# Fitting a Helical Minibinder to a Helix-Turn-Helix Regulator

The site considered here, on a helix-turn-helix transcriptional regulator from Pseudomonadota, poses a problem of mixed chemistry. Its helices and loops set aromatic and aliphatic side chains among amides, hydroxyls and charges. A partner must cover nonpolar surface without leaving polar groups stripped of water and short of hydrogen bonds.

Target sequence, possibly one domain of the protein: MRMLGGKWKGSILWHLKDGPVRFNDLARQLGGVSKKMVDQRLKEMEEQGLIVREVLSTRPIAVAYSITEMGHSALGVLEQLKAWTDAYGL

Starting binder, three helices in 68 residues: HKEREKRIKRIMKAAKKLAKKLLKLAKKFKGREARNVLLKLRNFFKQAAKSEKGIKKAAKLFIRVWNF

A model of the two together, with the target as the first chain:
């Protein structure tokens, strides 16, 4: 259950769908969660192959995350599952 | 009742399509644990294509995954 990651992983994938997003920007866009929790979810998603982490610079350190082809496929399926569940009227 | 039956049939038909998509996605995952979760969801959606009881079970499983 933790491996697919609830609404937060779906929201992360959605925010990454159009290109790389820096960690601080992504954490701000998600809102309502600590940066520590966002970081933990991103590590899980990287392990699952849904995203990749890119070091953009080291002075100052800047890191961005990009969605993978698997991440795109997962986002599409998650959106369809959500729509199906909503249509059932839960 | 006829309107509800038509809606249930559409939901079952969509569940069959989603089960196929879940299988394709599971084949792409390299992590064993993530693959197993997707295959479990796929099996629940196969049952959702066959019965209203299956619909309820699959919806509950997805909502738990979504809200967790």

Every structure and effect reported here rests on prediction, not measurement. Each round makes one mutation in the incumbent, the best binder so far.

## Round 1: Ile55Ala

Ile55Ala, compared with the incumbent, is predicted to reduce affinity sharply. Ile55, in the binder's third helix, rests against the target's Trp84 and Tyr88, whereas the alanine variant cannot be placed reliably on the target. A methyl group probably covers too little of these broad rings. Isoleucine stays.

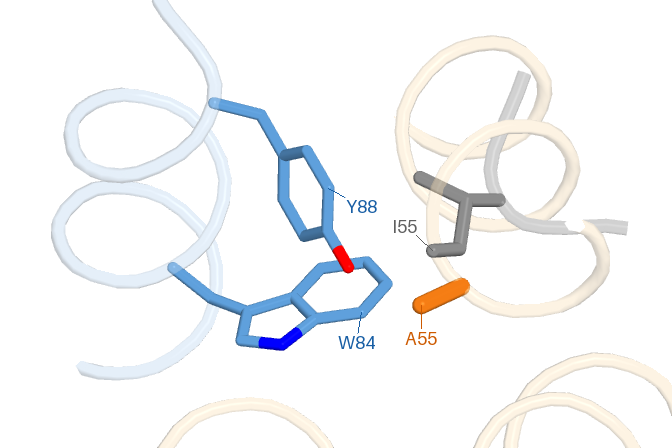
Ile55Ala with target Trp84 and Tyr88, showing the old side chain in gray, the new in orange and target residues in blue. Dashes in these pictures mark polar contacts in a single prediction; the text follows the consensus of the predictions, so the two can differ.

## Round 2: Lys30His

Against the target, Lys30His makes for an essentially unchanged binder in the prediction. Neither residue holds a steady target contact from this loop after the binder's first helix, which may be why their different shapes and charges matter little. The incumbent stands.

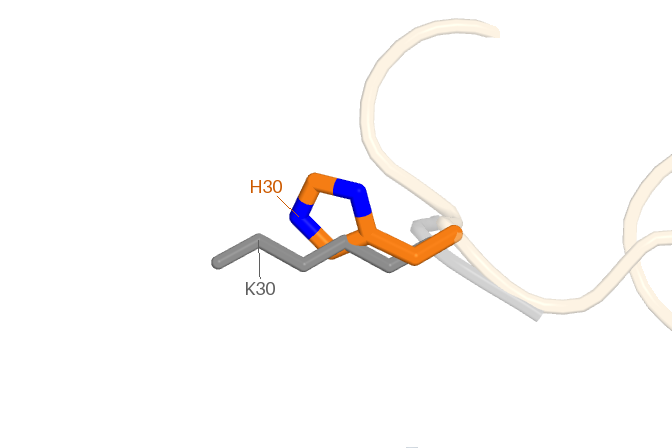
Lys30His, with no target residue near enough to be drawn.

## Round 3: Phe45Val

According to the prediction, Phe45Val makes the binder far worse at holding the target. From the second helix, the phenyl ring meets the target's Leu81 and Trp84; with valine, no convincing complex emerges. Valine is also nonpolar, but it is probably too short to span the pair, and its β-branch suits a helix less well. Phenylalanine is retained.

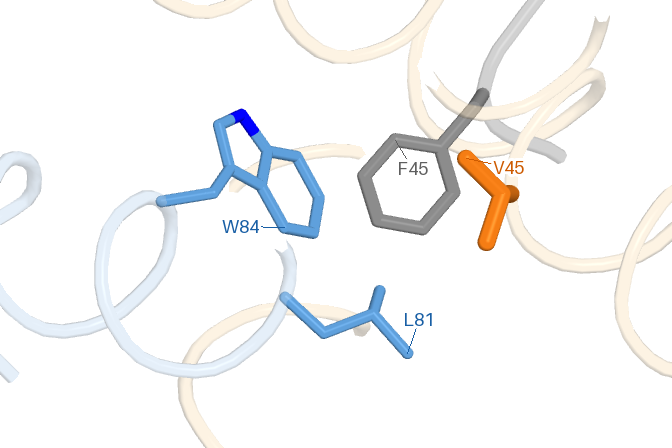
Phe45Val beside target Leu81 and Trp84.

## Round 4: Trp66Glu

Trp66Glu is predicted to leave the binder much less able to bind. Late in the third helix, Trp66 lies against the target's Gly6, Lys7 and Lys82 and shares a backbone hydrogen bond with that Lys7. The variant has no dependable bound arrangement. Although lysines might seem to invite a carboxylate, they also carry hydrocarbon stems, and the indole plausibly supplies packing that charge cannot replace. Tryptophan stays.

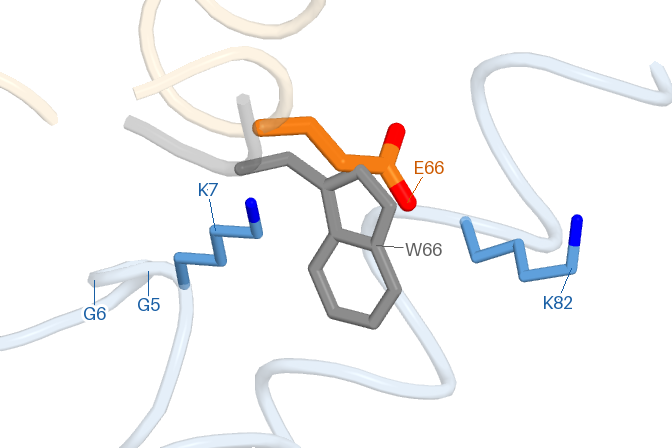
Trp66Glu with target Gly5, Gly6, Lys7 and Lys82.

## Round 5: Phe29Tyr

With Phe29Tyr, the binder is expected to rank far below the incumbent. Phe29, in the binder's loop, leans on the target's Gln48 and Leu50, and adding a hydroxyl leaves the whole placement uncertain. The rigid ring may hold that group where it finds neither room nor a hydrogen-bond partner. The mutation is dropped.

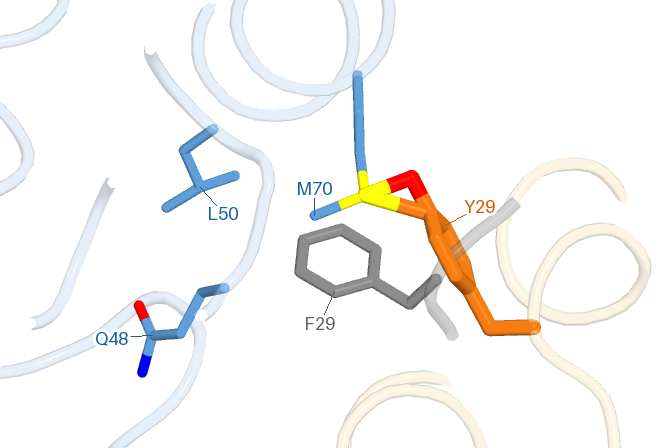
Phe29Tyr among target Gln48, Leu50 and Met70.

## Round 6: Phe68Trp

Phe68Trp is predicted to roughly preserve the incumbent's affinity. At the binder's C-terminus, phenylalanine only grazes the target's Gly6 and Arg41, and tryptophan similarly brushes its Arg2 and Gly5. Binder Glu33 loses contact with target Met3. The larger ring apparently finds no pocket to fill, and the incumbent stands.

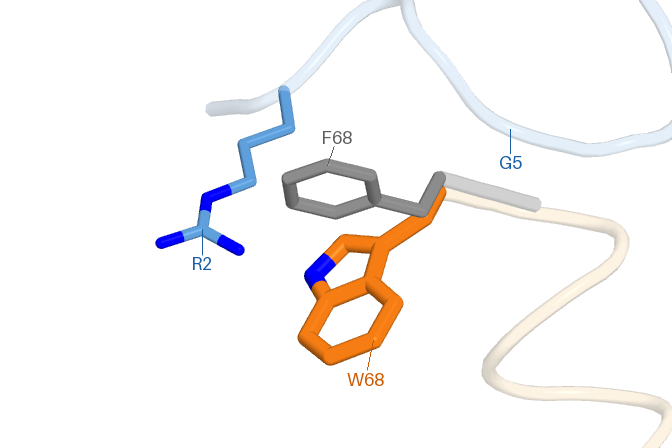
Phe68Trp near target Arg2 and Gly5.

## Round 7: Ala59Phe

Ala59Phe makes for a worse binder in the prediction. Ala59, in the third helix, nestles among the target's Trp84, Tyr88 and Leu90. Phenylalanine keeps only Tyr88 of these and adds target Thr85, while binder Lys56 and Ile63 lose their respective contacts with Tyr88 and Thr85. The ring seems to make room by displacing its neighbours. Alanine stays.

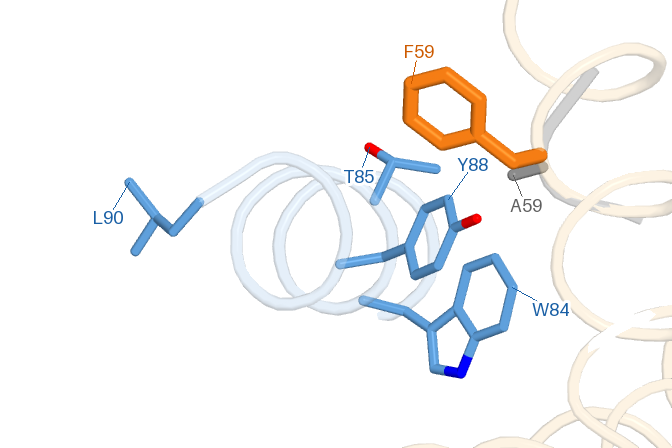
Ala59Phe with target Trp84, Thr85, Tyr88 and Leu90.

## Round 8: Phe68Gln

According to the prediction, Phe68Gln makes the binder better at holding the target. The terminal residue exchanges glancing contacts with the target's Gly6 and Arg41 for similarly light ones with its Met1, Arg2 and Arg41. These do not explain the gain, though an amide may suit a largely exposed position better than an aromatic ring. The variant becomes the incumbent.

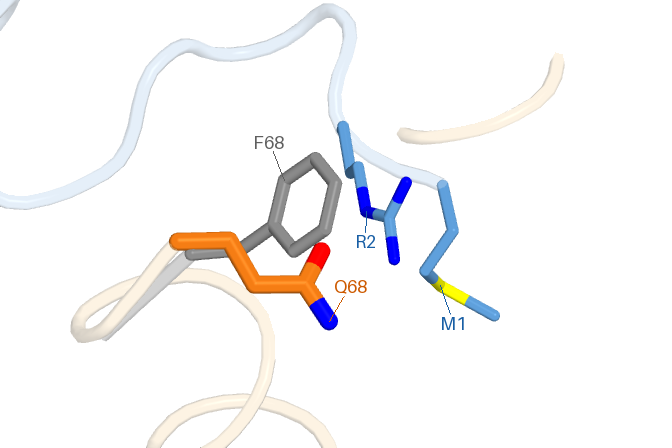
Phe68Gln near target Met1 and Arg2.

## Round 9: Phe29Met

Phe29Met is expected to leave the binder better able to bind. In the current incumbent, Phe29 touches the target's Gln48, Leu50 and Met70, and methionine keeps these partners. Binder Lys30 settles against target Gln48, although binder Lys28 loses its hydrogen bond to target Ser73, and binder Glu33 and Val37 part from target Met3 and Leu4. A flexible nonpolar chain may fit this patch more easily than either phenylalanine or tyrosine. Met29 is carried forward with Gln68.

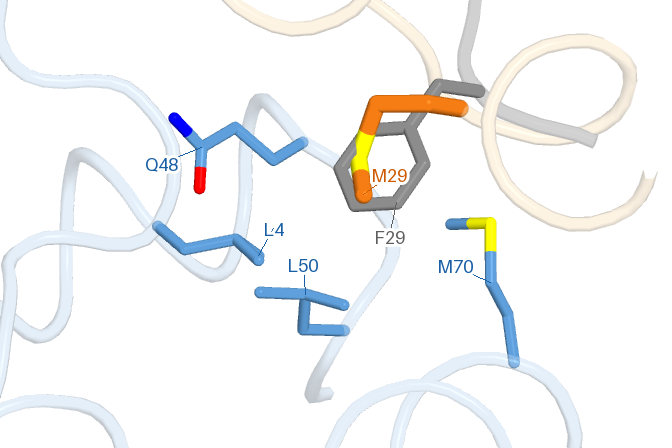
Phe29Met among target Leu4, Gln48, Leu50 and Met70.

## Round 10: Ala59Leu

With Ala59Leu, the binder is predicted to rank below the incumbent. Alanine now rests on the target's Leu90. Leucine instead meets target Thr85 and Tyr88, and binder Ile63 again loses its hold on that threonine. The resemblance to phenylalanine suggests that bulk is the difficulty, whether aromatic or aliphatic. Alanine is retained.

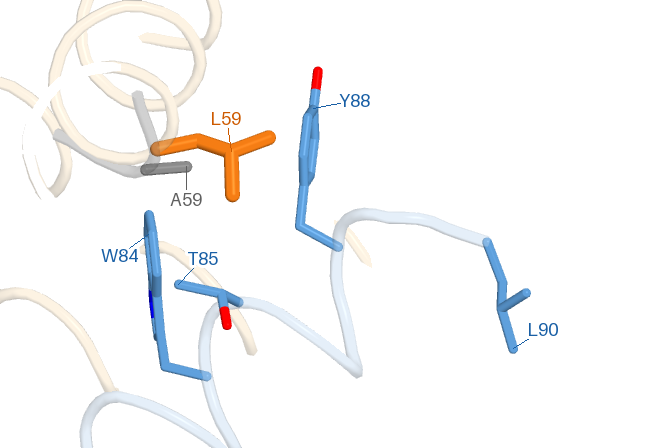
Ala59Leu with target Trp84, Thr85, Tyr88 and Leu90.

## Round 11: Leu25Arg

Leu25Arg, compared with the incumbent, is predicted to reduce affinity greatly. Leu25, in the first helix, covers the target's Ala74 and Val77, while the arginine variant finds no trustworthy placement. These small hydrocarbon side chains offer a guanidinium group no hydrogen bonds, so burying its charge would probably be costly. Leucine stays.

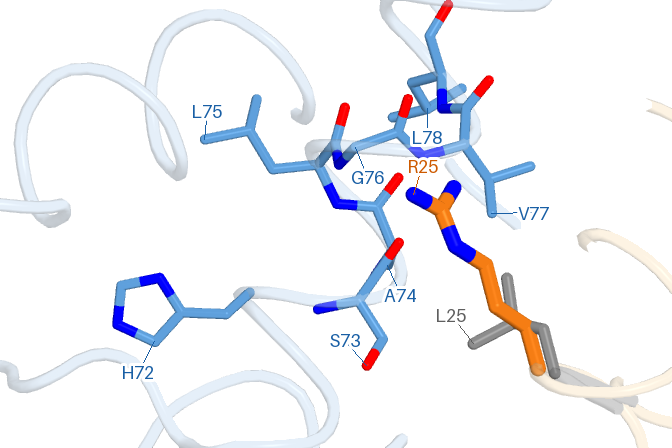
Leu25Arg laid onto the earlier design's pose, with target residues His72 to Leu78, including Ala74 and Val77.

## Round 12: Phe62Met

Against the target, Phe62Met makes for a worse binder, as computed. From the third helix, Phe62 spans the target's Leu81, Lys82 and Thr85, and methionine gives up the lysine. Binder Ile63 also leaves target Thr85, while binder Leu41 gains target Leu4. The broad ring probably covers this helical face more fully than a slender thioether does. Phenylalanine is kept.

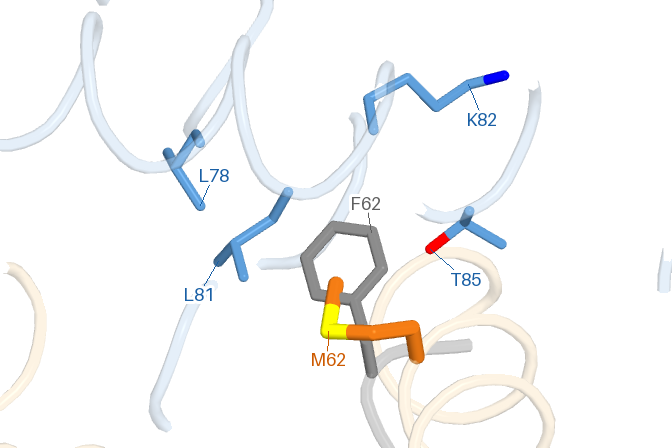
Phe62Met against target Leu78, Leu81, Lys82 and Thr85.

## Round 13: Val37Leu

According to the prediction, Val37Leu makes the binder no clearly better or worse at holding the target. Val37, in the second helix, has no steady partner in this incumbent. Leucine skims the target's Met1 through Leu4, apparently too lightly to bury useful surface. The incumbent stands.

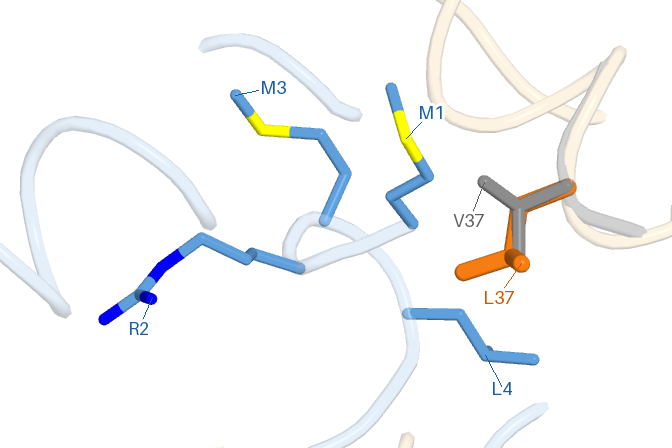
Val37Leu near target Met1, Arg2, Met3 and Leu4.

## Round 14: Ala48Gly

Ala48Gly is predicted to leave the binder far less able to bind. The methyl of Ala48, in the second helix, presses on the target's Trp84. Glycine makes no lasting contact, and binder Ala59 loses target Leu90 as well. A gap beside the indole and a more flexible helix could both contribute. Alanine stays.

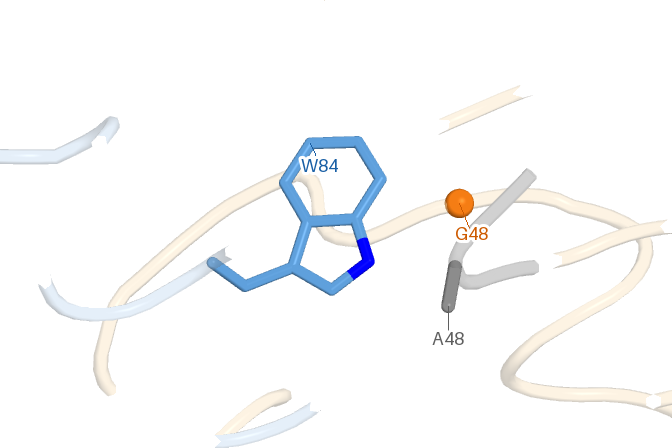
Ala48Gly beside target Trp84, with the old binder laid onto the new pose.

## Round 15: Lys30His

With Lys30His, the binder is expected to rank alongside the incumbent. Unlike in round 2, Lys30 now touches the target's Gln48 and shares a backbone hydrogen bond with it. Histidine preserves both interactions and also reaches target Gly49. A bond between main chains needs no particular side chain, which may explain the tolerance. Lysine remains.

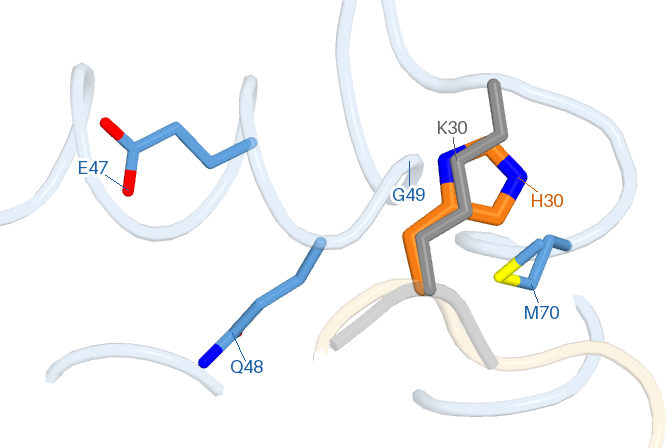
Lys30His with target Glu47, Gln48, Gly49 and Met70.

## Round 16: Lys21His

Lys21His is predicted to reduce affinity relative to the incumbent. Lys21, in the first helix, both lies along the target's Gln80 and hydrogen-bonds to it. Histidine keeps a hydrogen bond but loses the packing, while binder Ala59 gains contact with target Trp84. Lysine's reach or positive charge may serve better here than a short, mostly neutral ring. The mutation is dropped.

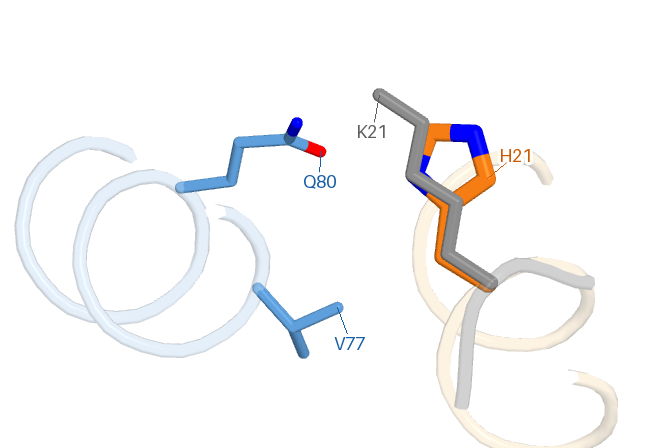
Lys21His beside target Val77 and Gln80.

## Round 17: Lys30Gln

Lys30Gln makes for a binder of about the same predicted strength. Glutamine reproduces both lysine's packing against the target's Gln48 and the backbone hydrogen bond. Together with the histidine variants, this suggests that the loop needs no positive charge here. The incumbent stands.

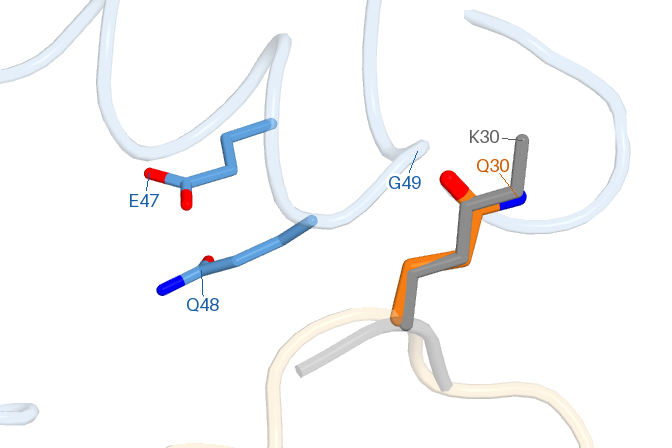
Lys30Gln with target Glu47, Gln48 and Gly49.

## Round 18: Ile11Leu

According to the prediction, Ile11Leu makes the binder better at holding the target. In the first helix, both isomers touch the target's Trp84 and Tyr88 and hydrogen-bond to that tryptophan through their backbone. Elsewhere, binder Glu52 gains contact with target Tyr88 and binder Lys60 with target Leu90, while binder Lys21 stops packing against target Gln80. Moving the branch away from the backbone may favor the helix and let neighbouring residues settle closer. This variant becomes the incumbent.

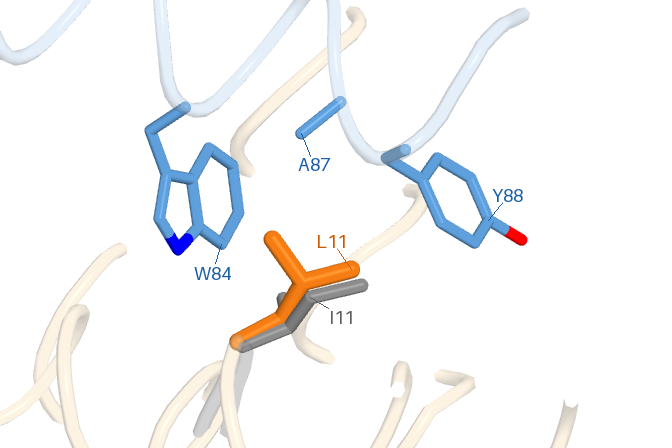
Ile11Leu with target Trp84, Ala87 and Tyr88.

## Round 19: Glu33Asp

Glu33Asp is expected to leave the binder about as able to bind. Glu33, early in the second helix, touches the target's Arg2, whereas the shorter aspartate holds no steady contact. That peripheral interaction appears to contribute little. Glutamate stays.

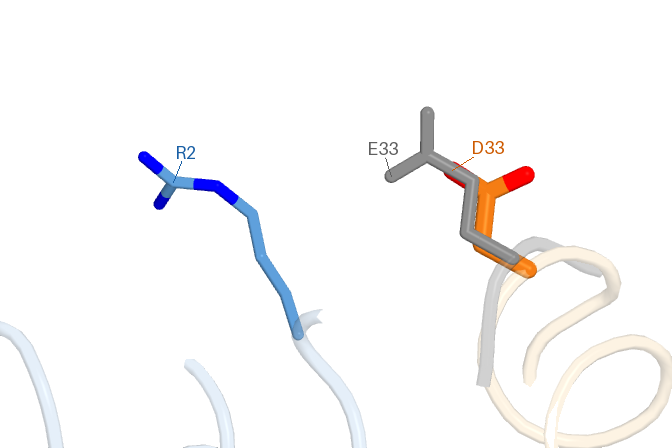
Glu33Asp near target Arg2.

## The resulting design

The best design overall comes from round 18 and combines Ile11Leu, Phe29Met and Phe68Gln. It is predicted to bind far better than the start, and its interface is modelled with confidence.

Final sequence: HKEREKRIKRLMKAAKKLAKKLLKLAKKMKGREARNVLLKLRNFFKQAAKSEKGIKKAAKLFIRVWNQ

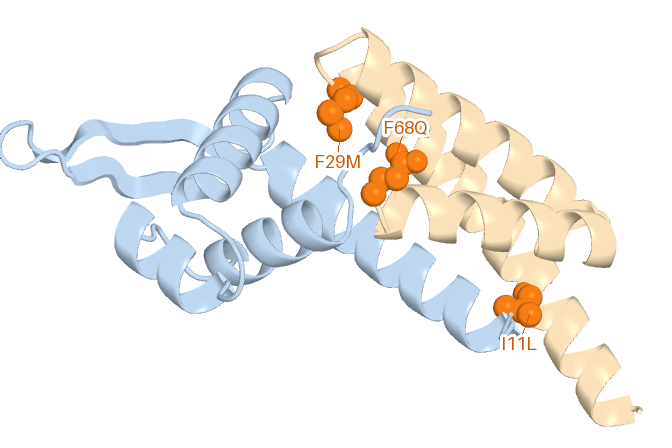
The final complex, with the target in pale blue, the binder in pale orange and the side chains that differ from the start as orange spheres.

## What this target asks of a binder

The predictions favor close nonpolar coverage of the target helix running through Ala74, Val77, Leu81, Trp84 and Tyr88. The binder's first helix supplies leucines at 11, 18, 22 and 25, although 18 and 22 are untested. The other helices add a substantial aliphatic group at 55 and aromatic rings at 45, 62 and 66, the last also reaching the target's Gly6 and Lys7. Among these large side chains, alanine is favored at 48, where glycine seems too little, and at 59, where leucine and phenylalanine seem too much.

Toward the edges, the predictions prefer flexible methionine at binder position 29, polar glutamine at 68, and lysine over histidine at 21, opposite the target's Gln80. Binder positions 30, 33 and 37 tolerate the replacements tried. The changes to avoid are charge in place of Leu25 or Trp66, a tyrosine hydroxyl at 29, bulk at 59, and smaller side chains at 45, 48, 55 or 62.